# Editing an antibody Fv against a glutamate--tRNA ligase

The target is glutamate--tRNA ligase from Eggerthellaceae, possibly a single domain of it: MFDGPNVTLDEKSVAKVLTKEGARADEVLVAVRAILANESNPWECDPLQDACRALTETLDLKAKFIFQPIRVAVTGSQVSPPLFESIELMDRNDVVARIDYTLKTVFNK

The starting binder is an antibody Fv: VH: QVQLVQSGAEVKKPGASVKLSCKASGYNIADYFLNWVRQAPGQGLEWIGRIFLQYGILSYAQKFQGRATLTADESTSTAYMELSSLRSEDTAVYFCARSDLRPGGIRIAYWGQGTLVTVSS VL: DIQMTQSPSSLSASVGDRVTITCRASQSIGSYLNWYQQKPGKAPKLLIYAASNLQSGVPSRFSGSGSGTDFTLTISSLQPEDFATYYCQQYFATPYTFGQGTKVEIK

The two are predicted to dock like this:
């Protein structure tokens, strides 16, 4: 689940979380990618979670619509262990690669 | 005192491209969505797309995907929209418009004065 | 794409009249709806956001209501400066779409 750059996307999670109208998950994942790829951001649970949570104001979305797309893109499913505690233990490049795969596969970006 | 000042009118032939500018003042253009909307003569409003420069967000209406390109330059506080392969039906007034982040959704509150683009043989 | 259908397309009214304009979405958009006023040669002006919230600086004779698919803009007592075209616009999902407009003319 958390080893390496590859992710298998659960089809039900993609439909419920990523392609749901109003979720704007493509925009969310682009913004999250920018946050997680920025090497000036500490690779630590609390700072990363706080930076992503700030997107609720920036994108005018409830927290669920920020964090669920990240969970699906990084873990493949809308159900997982604690997300940012898991991300902290992963390689930055692997997390970004999983997001990039999701953007390309689901949103053709 | 948010202001959006757009470039002057353009006359183009079919098949050409046009690049319109939108100079922002009173805020940092990297921190808000900037929308582009057009209005053909005597017609309603049509959303083209939007950019959020800070995060690299680009979203386009499907109709404009591949023809429209949105960019912005924070150092000059200027956003741009380029539209390629122009046709007569692209004749319209083109507006840039900044979204606001107030409760209840992203509302388009601040509009430029518009730029007329005329496409004719 | 979410289609926004306004009714009526145009109307004639006198100063002092109560004016009601409706907007219907082809699917539920919650309360993600704006209303704009546009005068000839000018950019649209935001009147109402999130279906029912009055934008700062807009007179209180303007009000909005509705949620889901059916929305209404009401002008309680029409003034001379209110003769314009009115547009609804959804921002629930991209592409953001506008109604075709309602032109309010002097009777």
């Amino acid at each position: 689940m958390f080893d390496g750059p590859n992710v298998t996307l659960d089809e039900k999670s993609v439909a419920k979380v990523l392609t749901k109208e109003g979720a704007r998950a493509d925009e969310v994942l682009v913004a999250v990618r920018a946050i997680l790829a920025n090497e000036s951001n500490p690779w630590e649970c609390d700072p990363l979670q706080d930076a992503c949570r700030a997107l609720t104001e920036t994108l005018d979305l409830k927290a669920k619509f920020i964090f669920q797309p990240i969970r699906v893109a990084v873990t493949g499913s809308q159900v997982s262990p604690p997300l940012f505690e898991s991300i902290e233990l992963m390689d930055r490049n692997d997390v970004v690669a999983r997001i990039d795969y999701t953007l390309k596969t689901v949103f053709n970006k | 005192q948010v202001q959006l000042v757009q470039s002057g009118a353009e006359v183009k032939k079919p098949g050409a491209s046009v690049k319109l500018s939108c100079k922002a003042s009173g805020y940092n253009i990297a921190d808000y969505f900037l929308n582009w909307v057009r209005q053909a003569p005597g017609q309603g409003l049509e959303w083209i797309g939007r950019i959020f420069l800070q995060y690299g967000i680009l979203s386009y209406a499907q109709k404009f995907q591949g023809r429209a390109t949105l960019t912005a330059d924070e150092s000059t506080s200027t956003a741009y929209m380029e539209l390629s392969s122009l046709r007569s039906e692209d004749t319209a007034v083109y507006f840039c418009a900044r979204s606001d982040l107030r409760p209840g959704g992203i509302r388009i509150a601040y509009w430029g004065q518009g730029t007329l683009v005329t496409v004719s043989s | 794409d979410i289609q926004m259908t306004q009714s009526p397309s145009s109307l004639s009214a006198s100063v002092g009249d109560r004016v009601t304009i409706t907007c219907r979405a082809s699917q539920s958009i919650g309360s993600y709806l704006n209303w704009y006023q546009q005068k000839p040669g000018k950019a649209p002006k935001l009147l109402i956001y999130a279906a029912s919230n009055l934008q700062s600086g807009v007179p209180s004779r303007f009000s909005g209501s509705g949620s889901g698919t059916d929305f209404t803009l009401t002008i309680s007592s029409l003034q001379p400066e209110d003769f314009a075209t009115y547009y609804c616009q959804q921002y629930f999902a991209t592409p953001y779409t506008f109604g075709q407009g309602t032109k309010v003319e002097i009777k």

Numbering runs sequentially along each chain. Binder residues are marked heavy or light, and unmarked ones belong to the target.

The site includes two helical stretches, one carrying E27, V30, A31 and I35, the other L55, E57, T58 and L59. Beside these largely greasy surfaces are loops with the charged E21, R24 and D60. The heavy CDRs cover the helices and reach D60, while light CDR-L3 lies by E21 and G22.

All structures and changes in binding here are predictions, and none has been measured. Each step is compared with the current lead, initially the starting Fv.

## Step 1: heavy L101->F and light A93->S

Heavy L101 in CDR-H3 rests against T58, and light A93 in CDR-L3 only grazes E21 and G22. In the prediction, this pair of changes seems to hurt badly.

The variant has no reliable pose, so there are no new contacts to read. A phenyl ring may be too bulky beside T58, but the edits can't be judged separately here. The starting Fv stays the lead.

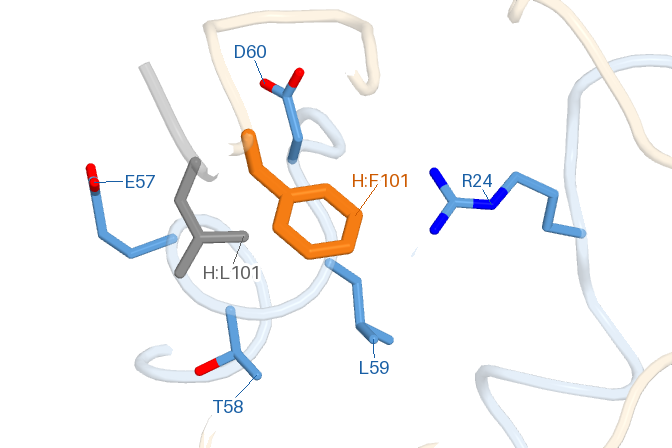
Heavy L101->F overlaid on the lead's pose near T58, L59 and D60, with the old side chain gray, the new one orange and target residues blue. These views use one predicted model apiece and draw its polar contacts as dashes; the text counts only contacts that most of the models share.

## Step 2: heavy I57->T and light F92->S

Heavy I57 in CDR-H2 lies against E27 and V30, and light F92 covers E21 and G22. When you put threonine and serine there, predicted affinity falls sharply.

No convincing complex forms in the model. Both edits trade hydrophobic surface for a hydroxyl on a smaller side chain, which plausibly weakens the packing. Neither is kept.

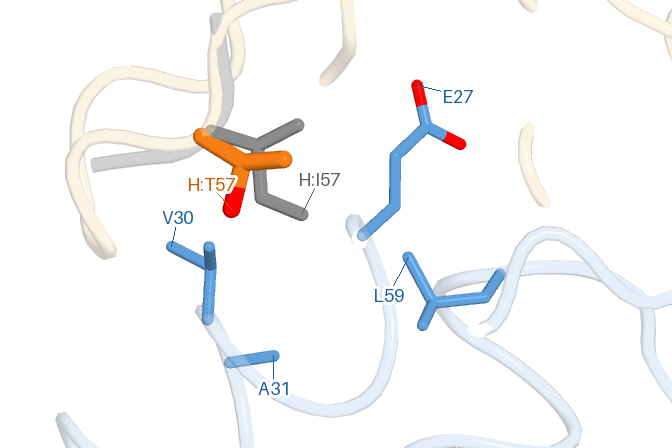
Heavy I57->T overlaid on the lead's pose, with E27, V30 and A31.

## Step 3: heavy F52->S and heavy I57->R

Both positions are in CDR-H2, with heavy F52 against T58 and heavy I57 against E27 and V30. If the binder is given these edits, it is expected to bind much worse.

Its placement becomes uncertain. Arginine near E27 sounds attractive, but it also brings a charge up to V30, while serine removes the ring covering T58. Either could be costly, and both are dropped.

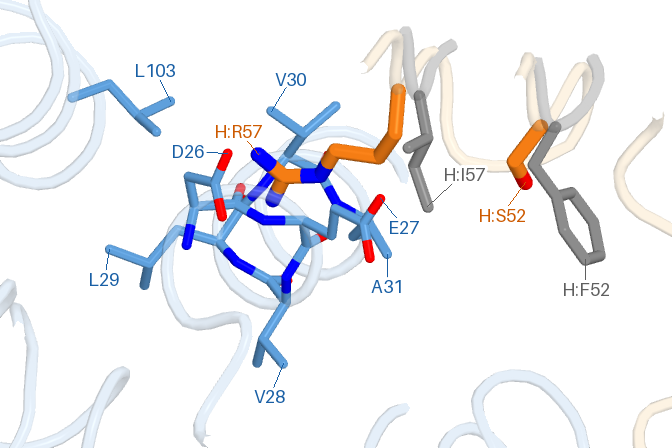
Heavy I57->R and heavy F52->S overlaid on the lead's pose, near D26, E27, V30 and A31.

## Step 4: heavy G104->L and heavy G105->M

In CDR-H3, heavy G104 brushes D60 and heavy G105 makes a backbone hydrogen bond to it. The double change seems to hurt modelled binding a great deal.

There is no trustworthy pose to inspect. Two sizeable side chains may crowd D60, or the loop may need a backbone angle that favors glycine at one of these positions. Both glycines stay.

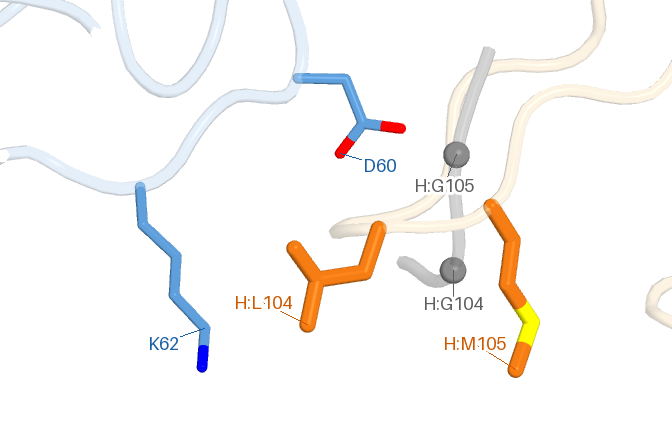
Heavy G104->L and heavy G105->M, with D60 and K62.

## Step 5: heavy R50->K and heavy S59->T

These CDR-H2 residues share E27. Heavy R50 forms a salt bridge with it, despite sitting near the positive R24, and heavy S59 hydrogen-bonds to it. When you put in lysine and threonine, computed affinity drops steeply.

The model can't settle on a binding mode. Lysine keeps the charge but lacks arginine's reach and flat, multi-donor tip. That could matter at E27, though the pair doesn't isolate it. The lead is unchanged.

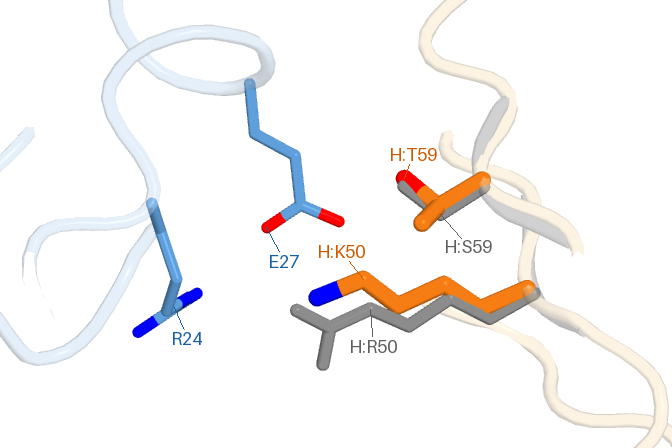
Heavy R50->K and heavy S59->T overlaid on the lead's pose, with R24 and E27.

## Step 6: heavy F33->Y and light A93->N

Heavy F33 in CDR-H1 sits against L59, while light A93 is just within reach of E21 and G22. Given these edits, the binder is predicted to bind far worse.

The pose is unreliable. Burying a tyrosine hydroxyl beside a leucine could be expensive, and asparagine could be an awkward fit by the loop. Neither goes forward.

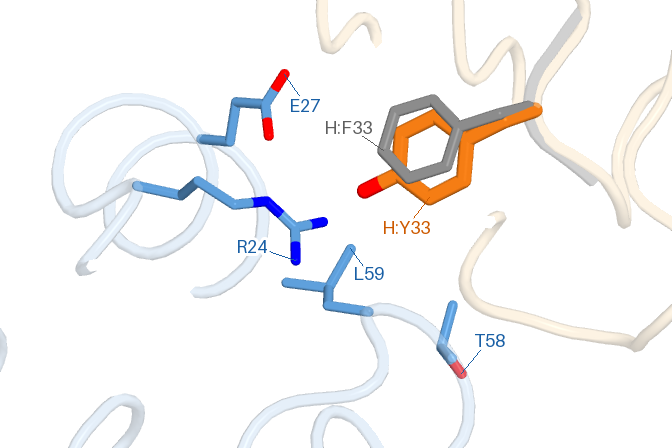
Heavy F33->Y overlaid on the lead's pose, with R24, E27, T58 and L59.

## Step 7: heavy I57->V and light F92->D

Heavy I57 contacts E27 and V30, and light F92 contacts E21 and G22. This combination seems to do serious harm to predicted binding.

No dependable complex emerges. Valine removes only one carbon, whereas aspartate replaces an aromatic ring with a negative charge next to E21. Repulsion is a reasonable but unproven suspect, and the pair is discarded.

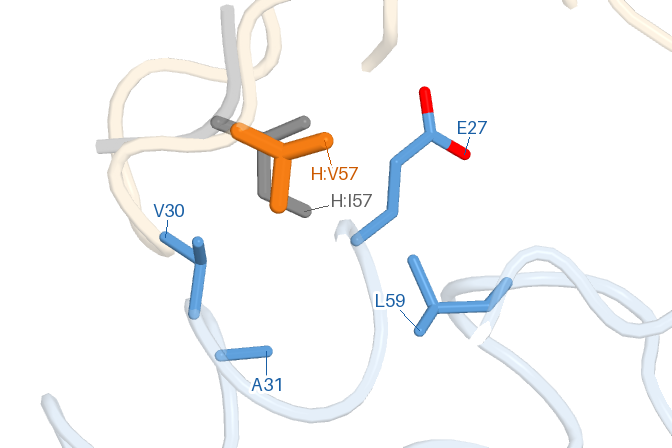
Heavy I57->V overlaid on the lead's pose, with E27, V30 and A31.

## Step 8: heavy I57->V and heavy G104->V

The isoleucine over E27 and V30 is shortened again, this time with an edit to the glycine that skims D60. When you put both valines in, predicted affinity falls a long way.

The docking is again uncertain. A branched side chain could distort CDR-H3, but both variants with heavy V57 have now fared poorly, so that small trim can't be assumed harmless. The lead holds.

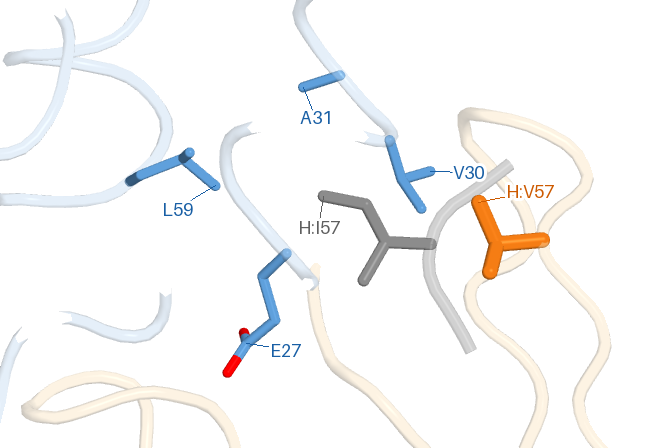
Heavy I57->V, shown with E27, V30, A31 and L59.

## Step 9: heavy I57->W and heavy I106->R

Besides heavy I57 at E27 and V30, this step alters heavy I106, which lies against L59 and D60 and hydrogen-bonds to D60 through its backbone. If the binder is given tryptophan and arginine, the model expects much weaker binding.

It finds no credible pose. Tryptophan may be too large against the helix, and arginine, though complementary to D60, is a poor partner for L59. Both are left behind.

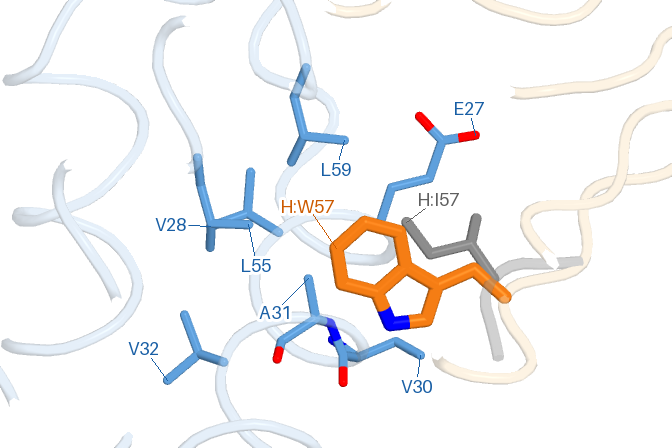
Heavy I57->W overlaid on the lead's pose, with E27, V30, A31 and L55.

## Step 10: heavy S59->R and heavy L101->V

Heavy S59 hydrogen-bonds to E27, and heavy L101 leans on T58. These changes seem to hurt considerably in the calculation.

Without a firm pose, the reasons are guesses. A long arginine may not fit where a short hydroxyl serves E27, especially with heavy R50 already there, and valine may fall short of T58. The starting Fv remains the lead.

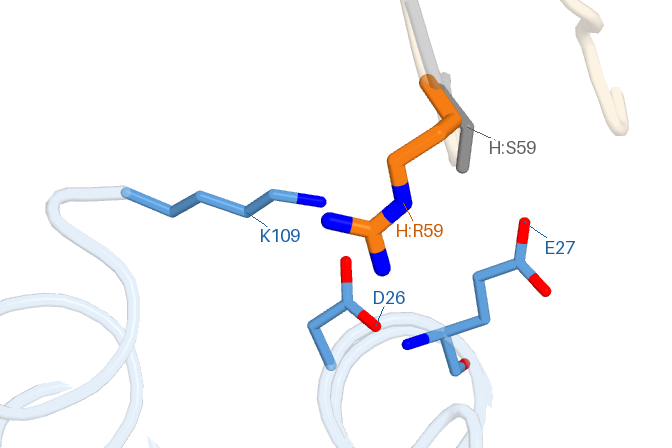
Heavy S59->R overlaid on the lead's pose, with D26, E27 and K109.

## Step 11: heavy I106->L and light A93->S

Heavy I106 touches L59 and D60, with a backbone hydrogen bond to the latter. Light A93 hardly reaches E21 and G22. When you put in leucine and serine, predicted affinity rises.

Light S93 now hydrogen-bonds to E21. Heavy L106 still meets L59 and D60, although the backbone bond is gone, and heavy Y55 in CDR-H2 extends its helix contacts to A34. The gain may come from the new hydroxyl, from better seating, or both.

This variant becomes the current lead. Since it contains light S93, heavy F101 looks the likelier problem in step 1.

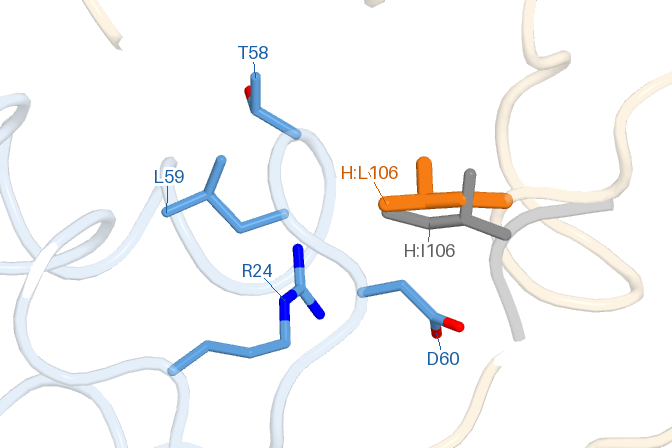
Heavy I106->L, with R24, T58, L59 and D60.

## Step 12: heavy R50->T and light F92->D

Heavy R50 supplies the salt bridge to E27, and light F92 lies over E21 and G22. With threonine and aspartate in their places, the binder is expected to bind far more weakly.

No well-defined complex survives. Threonine can't make the salt bridge, and aspartate puts like charges together at E21, so both edits plausibly clash with this acidic surface. The step 11 design stays the lead.

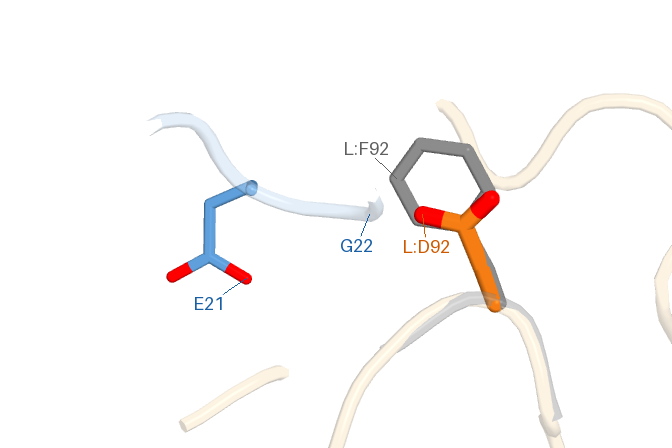
Light F92->D overlaid on the lead's pose, with E21 and G22.

## Step 13: light Y96->L

Light Y96 in CDR-L3 makes no consistent contact with the target. The change to leucine seems to help predicted binding greatly.

Light L96 has no consistent contact either, so the contacts don't explain the result. This part of CDR-L3 commonly lies where the heavy and light domains meet, and a smaller residue might let the binding loops settle differently. That is speculation, but the gain belongs to this edit alone, and it joins the current lead.

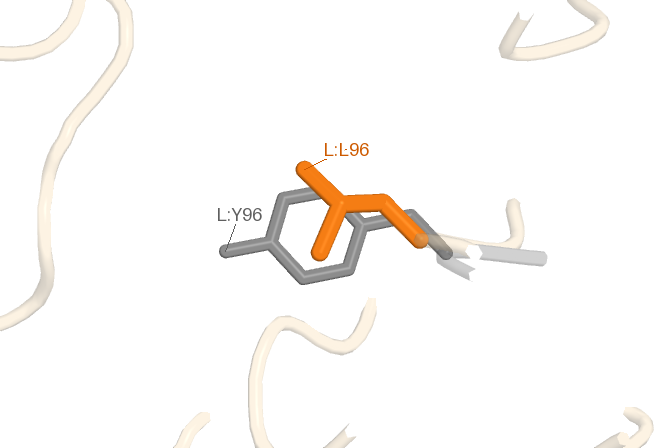
Light Y96->L, with no target residue close enough to be drawn.

## Step 14: heavy R50->E

Heavy R50 sits between an opposite charge, E27, and a like charge, R24. When you put glutamate there, computed affinity plunges.

The pose can no longer be trusted. Any attraction to R24 apparently can't make up for turning the E27 salt bridge into a repulsion. The lysine and threonine variants also fit a need for arginine here, though each carried a second edit. Heavy R50 stays.

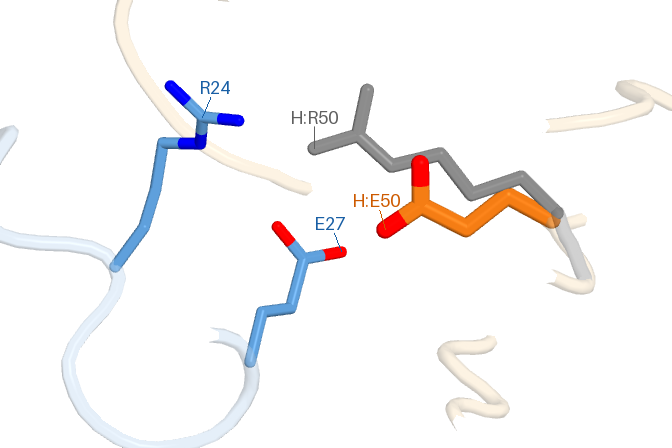
Heavy R50->E overlaid on the lead's pose, with R24 and E27.

## Step 15: heavy S59->T and light Y32->K

Heavy S59 hydrogen-bonds to E27, and light Y32 in CDR-L1 hydrogen-bonds to the backbone of D60. If the binder is given threonine and lysine, it is predicted to bind better.

Heavy T59 keeps the hydrogen bond and adds packing against E27. Light K32 keeps the bond to the D60 backbone, though it brings a positive charge near R24, and heavy L106 loses touch with L59. Threonine's extra methyl or lysine's charge near the acidic D60 may outweigh those costs.

Both edits enter the current lead. That threonine is tolerated here points toward heavy K50 as the trouble in step 5.

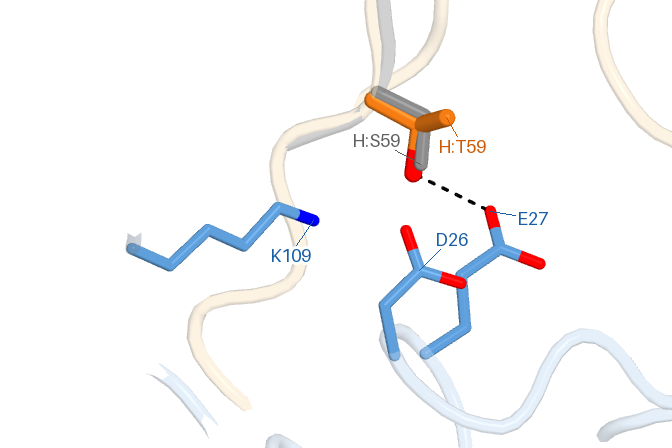
Heavy S59->T, with D26, E27 and K109.

## Step 16: heavy T59->S and light Y91->W

Heavy T59 both hydrogen-bonds to E27 and packs against it, while light Y91 in CDR-L3 makes only glancing contact with D60. The two changes seem to hurt modelled binding.

Heavy S59 retains the hydrogen bond but gives up the packing. Light W91 presses against D60, while light K32 loses its bond to the D60 backbone and is no longer near R24. The larger ring may displace the lysine, though the missing methyl could also contribute. Neither edit is kept.

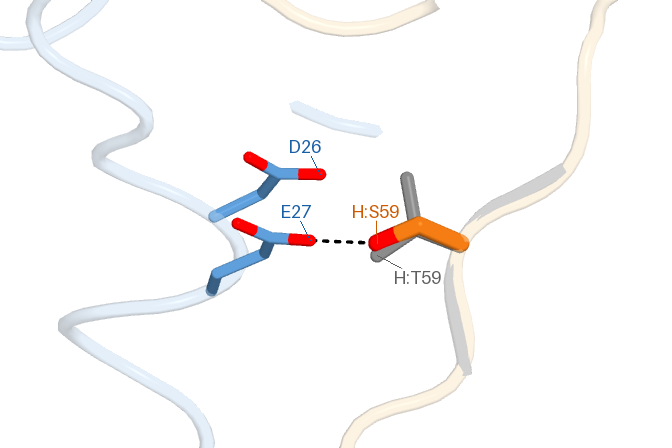
Heavy T59->S, with D26 and E27.

## Step 17: heavy G105->P

In the current lead, heavy G105 only brushes D60. When you put proline there, predicted affinity holds about level.

Heavy P105 packs against D60, but heavy R102 stops packing against E57, so the gain and loss may cancel. The position evidently needn't be glycine in this design. The lead keeps heavy G105.

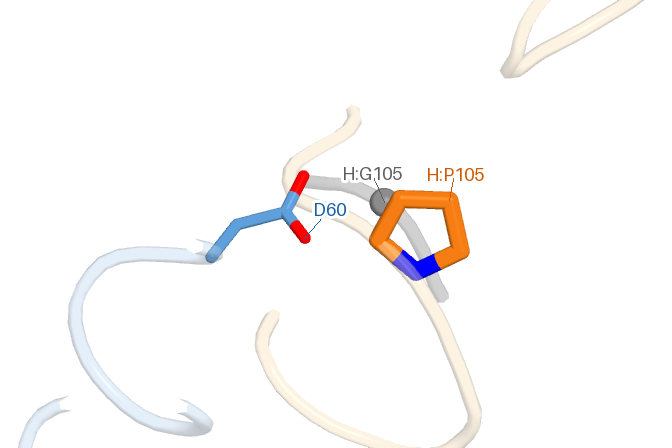
Heavy G105->P, with D60.

## What this target wants from a binder

The best design is the one from step 15, carrying heavy S59->T and I106->L with light Y32->K, A93->S and Y96->L. It has a confidently modelled interface and is predicted to bind far better than the start.

Its sequence is: VH: QVQLVQSGAEVKKPGASVKLSCKASGYNIADYFLNWVRQAPGQGLEWIGRIFLQYGILTYAQKFQGRATLTADESTSTAYMELSSLRSEDTAVYFCARSDLRPGGLRIAYWGQGTLVTVSS VL: DIQMTQSPSSLSASVGDRVTITCRASQSIGSKLNWYQQKPGKAPKLLIYAASNLQSGVPSRFSGSGSGTDFTLTISSLQPEDFATYYCQQYFSTPLTFGQGTKVEIK

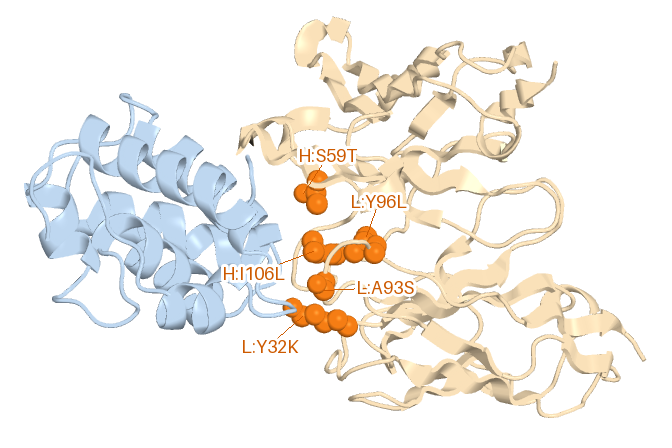
The final complex, with the target pale blue, the binder pale orange and the side chains that differ from the start as orange spheres.

The predictions favor polar partners for the target's acidic residues. E27 takes a salt bridge from heavy R50 and a hydrogen bond from the short heavy T59. E57 pairs with heavy R102 through a salt bridge and a backbone hydrogen bond. E21 accepts a hydrogen bond from light S93, with light Q27 and F92 packed alongside. D60 has light K32 bonded to its backbone and heavy L106 against it.

On the helices, they favor keeping the hydrophobic side chains: heavy F33 on L59, heavy F52 and L101 on T58, and heavy I57 on E27 and V30. Heavy Y55, which is never edited, spans A31, A34, I35 and L55. Away from the contacts, leucine is strongly preferred to tyrosine at light position 96.

The clearest thing to avoid is reversing the charge of heavy R50. The predictions also argue against an acid at light F92, replacing heavy I57, resizing heavy L101 and adding bulk at heavy G104. Those warnings all come from paired edits, so they are less certain for any single position.